# Shaping a minibinder against Ephrin type-A receptor 8

The surface our binder covers is a stretch of β-strands and neighbouring loops on the fibronectin type-III domain of mouse Ephrin type-A receptor 8. It offers hydrophobic side chains, charged groups and exposed backbone. The binder has 79 residues and three helices. All structures and binding effects here are computed, with none measured by experiment.

Target sequence: APSQVVVIRQERAGQTSVSLLWQEPEQPNGIILEYEIKYYEKDKEMQSYSTLKAVTTRATVSGLKPGTRYVFQVRARTSAGCGRFSQAMEVETGKP

Starting binder: HHQLERQVEEEEEAALNQIFRQYPGADSPEIRRRGRRYLREIVRRIYARVVRGEPESEEDQRAYAEAVRAFEEEVRRHQ

Structure prediction before any mutation:
Amino acid sequence: APSQVVVIRQERAGQTSVSLLWQEPEQPNGIILEYEIKYYEKDKEMQSYSTLKAVTTRATVSGLKPGTRYVFQVRARTSAGCGRFSQAMEVETGKP
Amino acid sequence: HHQLERQVEEEEEAALNQIFRQYPGADSPEIRRRGRRYLREIVRRIYARVVRGEPESEEDQRAYAEAVRAFEEEVRRHQ
Repeated sequence: APSQVVVIRQERAGQTSVSLLWQEPEQPNGIILEYEIKYYEKDKEMQSYSTLKAVTTRATVSGLKPGTRYVFQVRARTSAGCGRFSQAMEVETGKP
Repeated sequence: HHQLERQVEEEEEAALNQIFRQYPGADSPEIRRRGRRYLREIVRRIYARVVRGEPESEEDQRAYAEAVRAFEEEVRRHQ
């Protein structure tokens, strides 16, 4: 399984979207087929979270509530399985 | 436009390098050329959306994974 994605950062945050950028895991341990971005409102992970898939190492997450703090995590997937999710990164969307 | 095509080629090459790290004995110009035929159009379509800040197409994501797996299997047979 791939090693944990370590570098994840905000590229841009709007009122209803957040753009993310990350780096490939240091040890892919296979061929990376996709990344999975998990995101949710702060403190609400167990109630609801959403996922987005990407083939690249950047993505824009849309459809977010304005003025709301979200948590983002990313993991890599190979044919042999997926890595651990990255450490959480918090981003607050812009206020209306 | 030349910058966009260079970046698409770089992403394509990165994908091939991943495969040949796992199967270095199969790395050759001929096999890399075959790999580009699997990947080029799919990578271009995906990257065009990413550059515009749009979500990737789920259909293209599935096509990418299928192409990579198919090409990996071909490469594995050449070892």

Each step edits the template, the best design so far, and is compared with it. Residues belong to the binder unless marked as the target's.

## Step 1: A15K

What does A15K, a long, positive side chain on helix 1, do?

Prediction: Binding is improved. A15 makes no lasting contact, whereas lysine reaches the backbone of target I32 and donates a hydrogen bond. Q18 also gains one to target E24. K15 joins the template.

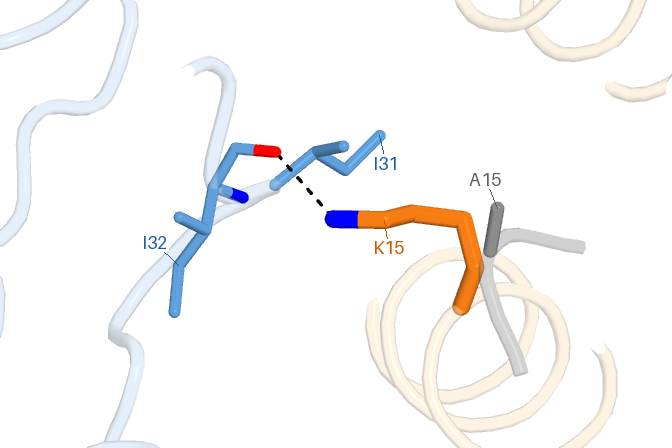
A15K beside target I31 and I32, with the old side chain gray, the new one orange and target residues blue. In every panel, a dashed line is a polar contact in that particular model; the text goes by what most predictions agree on, which may be fewer bonds.

## Step 2: Y47K and V50A

How does the design fare with Y47K and V50A on helix 2?

Prediction: Binding is essentially unchanged, so the template stays. Y47 rests against target T56 and V50 against target R58, and both contacts fade. V68 gains packing with target L33, which may compensate.

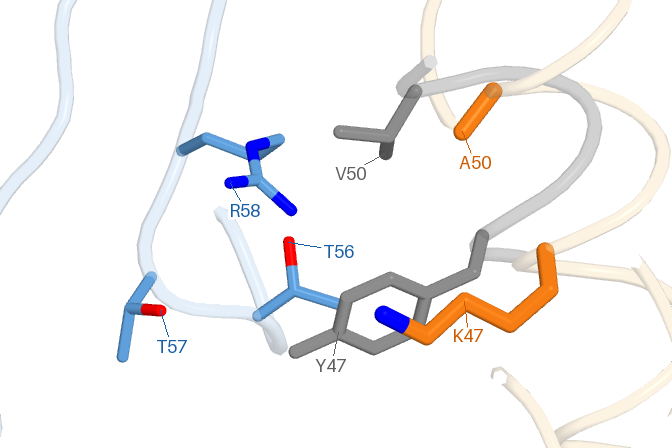
Y47K and V50A near target T56, T57 and R58.

## Step 3: Q7E and V50Q

What if we combine Q7E on helix 1 with V50Q?

Prediction: The pair reduces binding. E7 forms a salt bridge with target R58, and Q50 hydrogen-bonds to target T56 and R58. However, I46 leaves target V55, and E56 loses contacts with target A54 and V55. These losses seem to outweigh the new bonds.

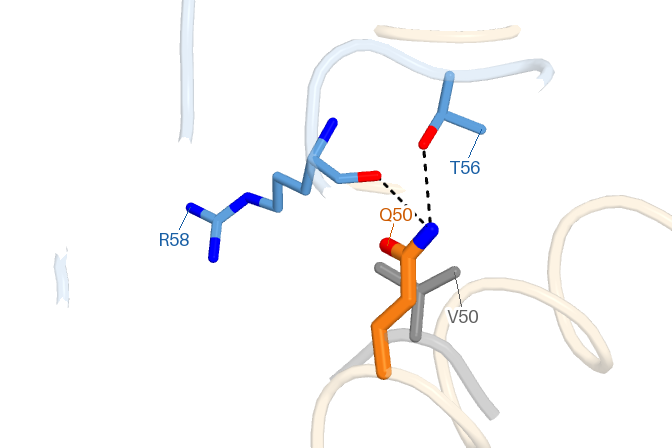
V50Q with target T56 and R58.

## Step 4: V50Q and Q61A

And if V50Q comes with Q61A, on helix 3?

Prediction: Binding is greatly reduced, and no reliable complex emerges. Alanine cannot reproduce Q61's hydrogen bond to the backbone of target K53, though either edit could be responsible.

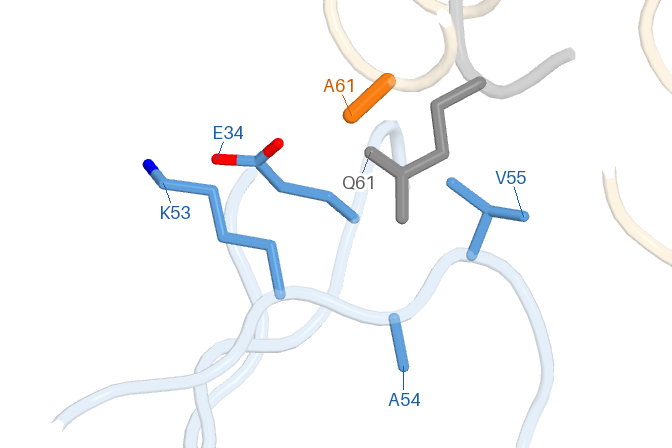
Q61A near target K53, A54 and V55.

## Step 5: E56R and Q61V

What follows from Q61V together with E56R, in the loop before helix 3?

Prediction: Binding is sharply reduced, and the binder's placement becomes uncertain. In the template, E56 hydrogen-bonds to target V55 and T56, and Q61 to target K53. Arginine's side chain cannot accept hydrogen bonds as glutamate does, and valine's forms none, so both anchors may be lost.

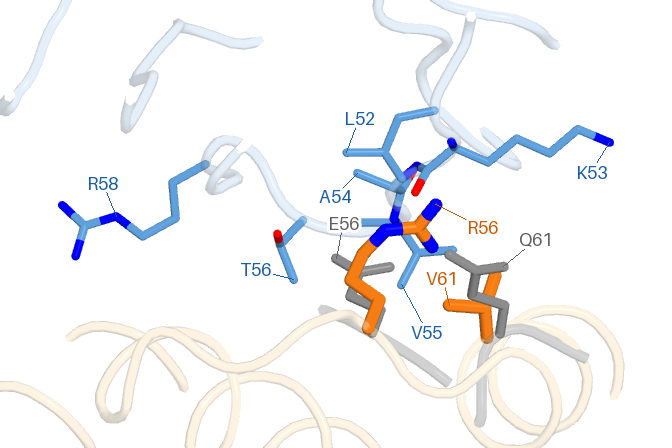
E56R and Q61V, laid onto the template's pose, near target K53, V55 and T56.

## Step 6: E56Q

Does E56Q, which keeps the shape but removes the charge, make a difference?

Prediction: Binding is reduced. Glutamine still hydrogen-bonds to target V55 and T56, but it trades the backbone of target T56 for that of target R58 and stops packing against target V55. The exchange appears unfavorable in this template.

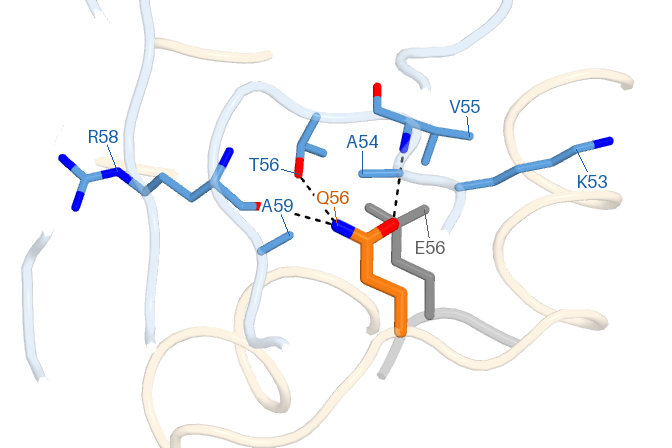
E56Q among target A54, V55, T56 and R58.

## Step 7: Q18Y

What happens when Q18Y puts an aromatic ring on helix 1?

Prediction: Binding is greatly reduced, with no dependable pose. Q18 hydrogen-bonds to target E24 and the backbone of target I32, and a rigid ring probably cannot fit where its amide does.

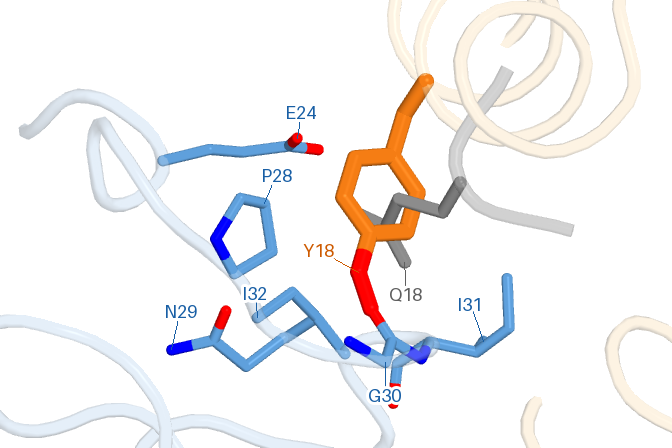
Q18Y beside target E24, P28 and I32.

## Step 8: Q18F

Does Q18F, the same ring without a hydroxyl, behave differently?

Prediction: Again binding is greatly reduced and the pose unresolved. Phenylalanine can make neither of Q18's hydrogen bonds, and the shared result suggests that tyrosine's hydroxyl is not the problem.

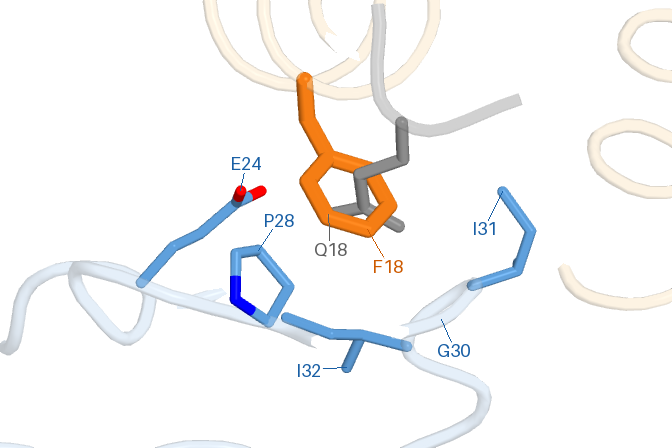
Q18F beside target E24, P28 and I32.

## Step 9: K15R and Y47G

What should we expect from K15R with Y47G?

Prediction: Binding is strongly reduced, and the binder cannot be placed confidently. Glycine removes the ring lying against target T56 and may loosen helix 2, while arginine may miss lysine's bond to target I32. We cannot separate the two effects.

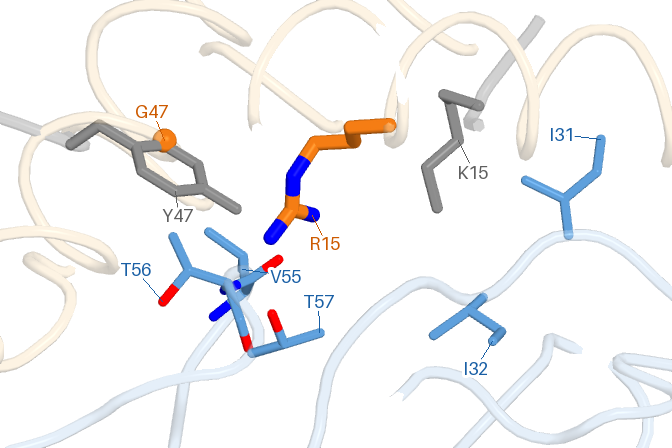
K15R and Y47G, laid onto the template's pose, near target I32 and T56.

## Step 10: V50Q

What does V50Q do alone?

Prediction: It greatly reduces binding. Glutamine keeps valine's packing with target R58 and adds hydrogen bonds, yet I46 and E56 stop packing against target V55, and E56 loses the backbone of target T56. The longer side chain seems to disturb its neighbours. Q7E may soften this effect in step 3.

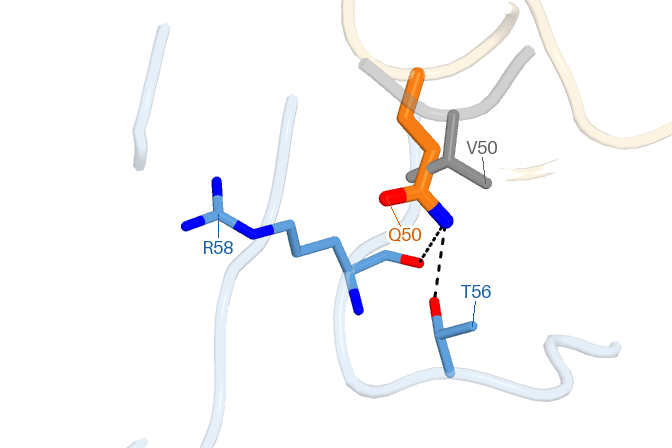
V50Q with target T56 and R58.

## Step 11: I46M and G53D

How about I46M on helix 2, with G53D in the following loop?

Prediction: Binding is much reduced, leaving no trustworthy pose. In the template, I46 leans on target V55 and G53 grazes target T60. Methionine may pack differently, or the loop may need glycine's flexibility.

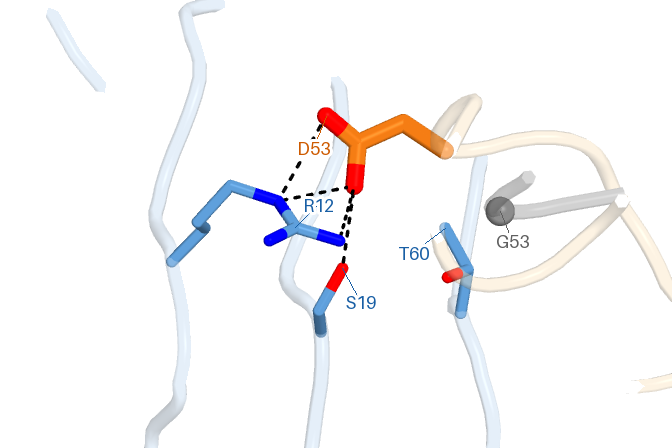
G53D near target R12, S19 and T60.

## Step 12: Q7E and A65L

What comes of pairing Q7E with A65L on helix 3?

Prediction: Together they improve binding. E7 turns a glancing contact with target R58 into a salt bridge, and leucine reaches hydrophobic target L33, which alanine does not. Either gain may offset I46 losing target V55. Both edits enter the template.

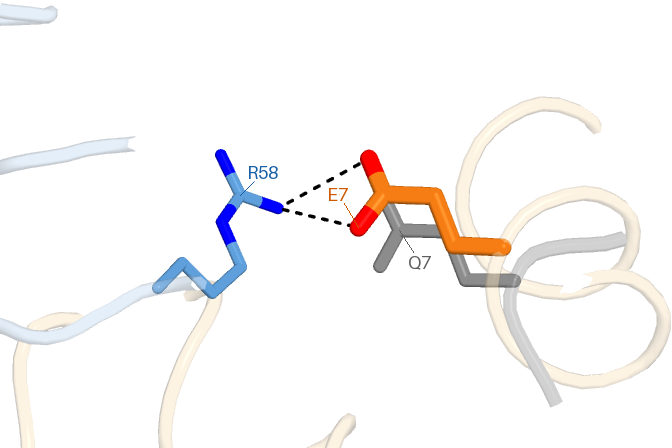
Q7E beside target R58.

## Step 13: V43I and E56Q

How does this template respond to V43I, on helix 2, with E56Q?

Prediction: Binding is improved, and both edits are kept. Neither V43 nor I43 steadily touches the target, and Q56 makes the same exchange as in step 6. Elsewhere, E7 packs against target R58 but nears target E11, while the binder's own E11 meets target T56. The contacts do not settle why the outcome differs from step 6; V43I or the newer template may matter.

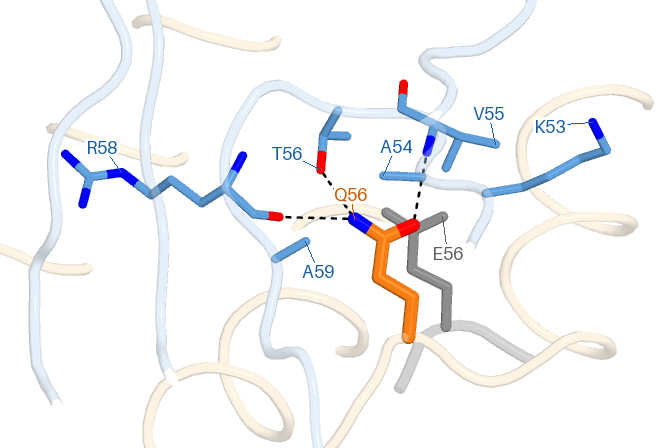
E56Q among target A54, V55, T56 and R58.

## Step 14: I19A and Y47I

What do the smaller side chains of I19A, on helix 1, and Y47I bring?

Prediction: Binding is greatly reduced. A19 still touches target I31, but I47 lacks tyrosine's hydrogen bonds to target T56 and T57 and its packing with target R58. That loss is a plausible cause, although the whole pose shifts and I19A may contribute.

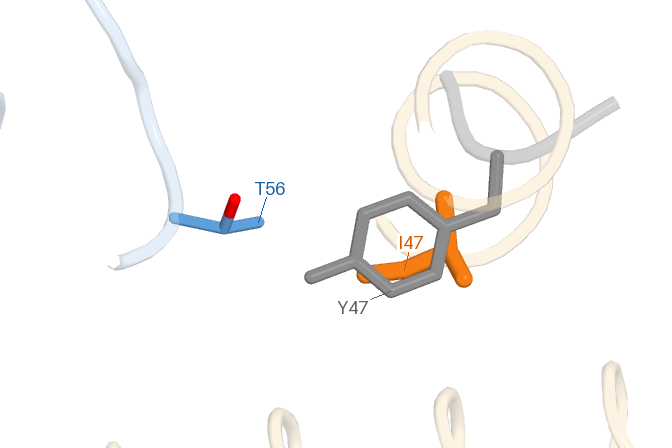
Y47I beside target T56, with the old binder laid onto the new pose.

## Step 15: E7Q and Q18N

Where do E7Q and Q18N take us?

Prediction: Binding is improved. Q7 gives up the salt bridge but still lies against target R58, and it removes a negative charge near target E11. The shorter N18 lets go of target E24 and P28, and hydrogen-bonds to the backbones of target G30 and I32. Less repulsion, a better loop fit or both may help. Both edits carry forward.

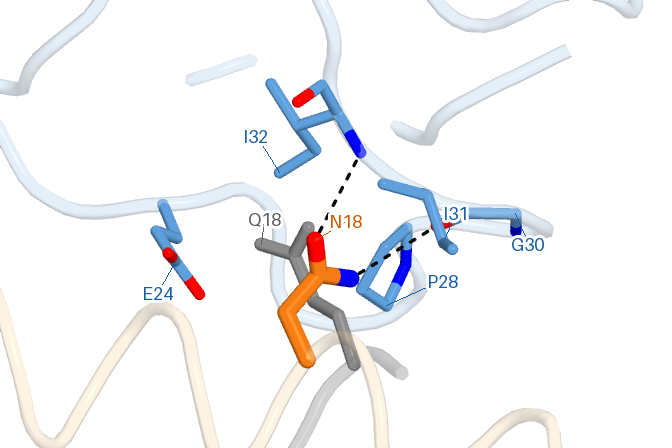
Q18N near target E24, G30 and I32.

## Step 16: Q61F

What is the effect of swapping an amide for a ring in Q61F?

Prediction: The swap reduces binding. Phenylalanine spreads over target K53, A54 and V55 but cannot keep the hydrogen bond to the backbone of target K53. Y47 also loses its hydrogen bonds, and P55 leaves target S62. Extra packing apparently does not repay this.

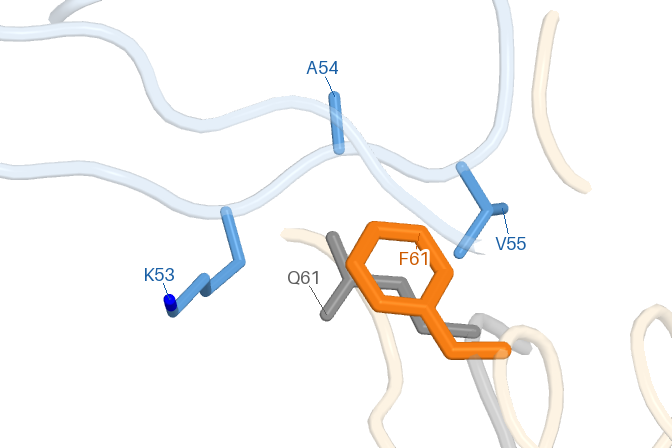
Q61F beside target K53, A54 and V55.

## Step 17: N18D and L65Y

How do N18D and L65Y fare together?

Prediction: Binding is sharply reduced. Aspartate loses asparagine's bonds to the target backbone and brings a like charge near target E24. Y65 keeps target L33 but loses target V55, and binder E11 releases target T57. Both edits may carry a cost.

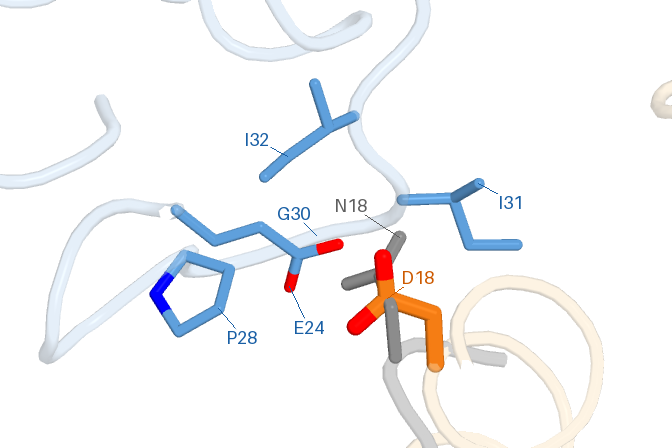
N18D near target E24, G30 and I32.

## Step 18: E11D and E54L

What about E11D on helix 1, with E54L in the loop?

Prediction: This pair greatly reduces binding. The shorter D11 touches target T56 but no longer hydrogen-bonds to target T57. Y47 loses its hydrogen bonds too, and V50 leaves target A59. Position 54 only brushes target T60 either way, so E11D is the likelier cause, though it is not tested alone.

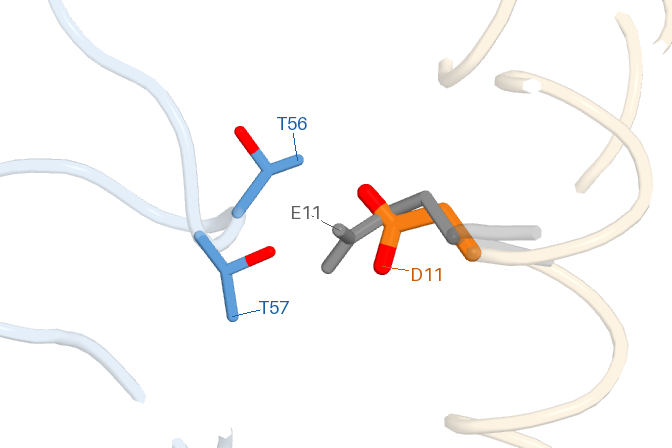
E11D with target T56 and T57.

## The resulting design

The best design is the template from step 15, with predicted binding greatly improved over the start. It carries A15K, Q18N, V43I, E56Q and A65L, with position 7 back to glutamine.

Final binder: HHQLERQVEEEEEAKLNNIFRQYPGADSPEIRRRGRRYLREIIRRIYARVVRGEPQSEEDQRAYLEAVRAFEEEVRRHQ

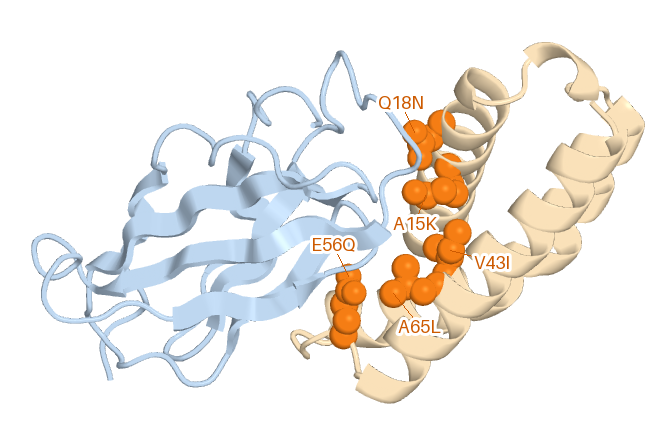
The final complex, with the target pale blue, the binder pale orange and side chains that differ from the start as orange spheres.

## What does this target want?

The predictions favor polar side chains that reach the target's exposed backbone. Lysine at 15 and a small amide at 18 suit the target's G30–I32 loop. Glutamate at 11, tyrosine at 47 and glutamine at 61 hydrogen-bond along target K53–T57. Position 56 joins them as glutamate or glutamine, depending on its surroundings.

Around these bonds, the models favor hydrophobic packing: I19 on target I31, V50 on target R58 and A59, Y64 on target V55, and L65 on target L33 and V55. Target R58 also pairs with E10, while neutral Q7 avoids repelling target E11.

The predictions argue against aromatic rings at 18, glutamine at 50 and phenylalanine at 61. Less certainly, since the evidence comes from paired edits, they disfavor aspartate at 11 or 18. Above all, they favor new contacts that leave the neighbouring hydrogen bonds intact.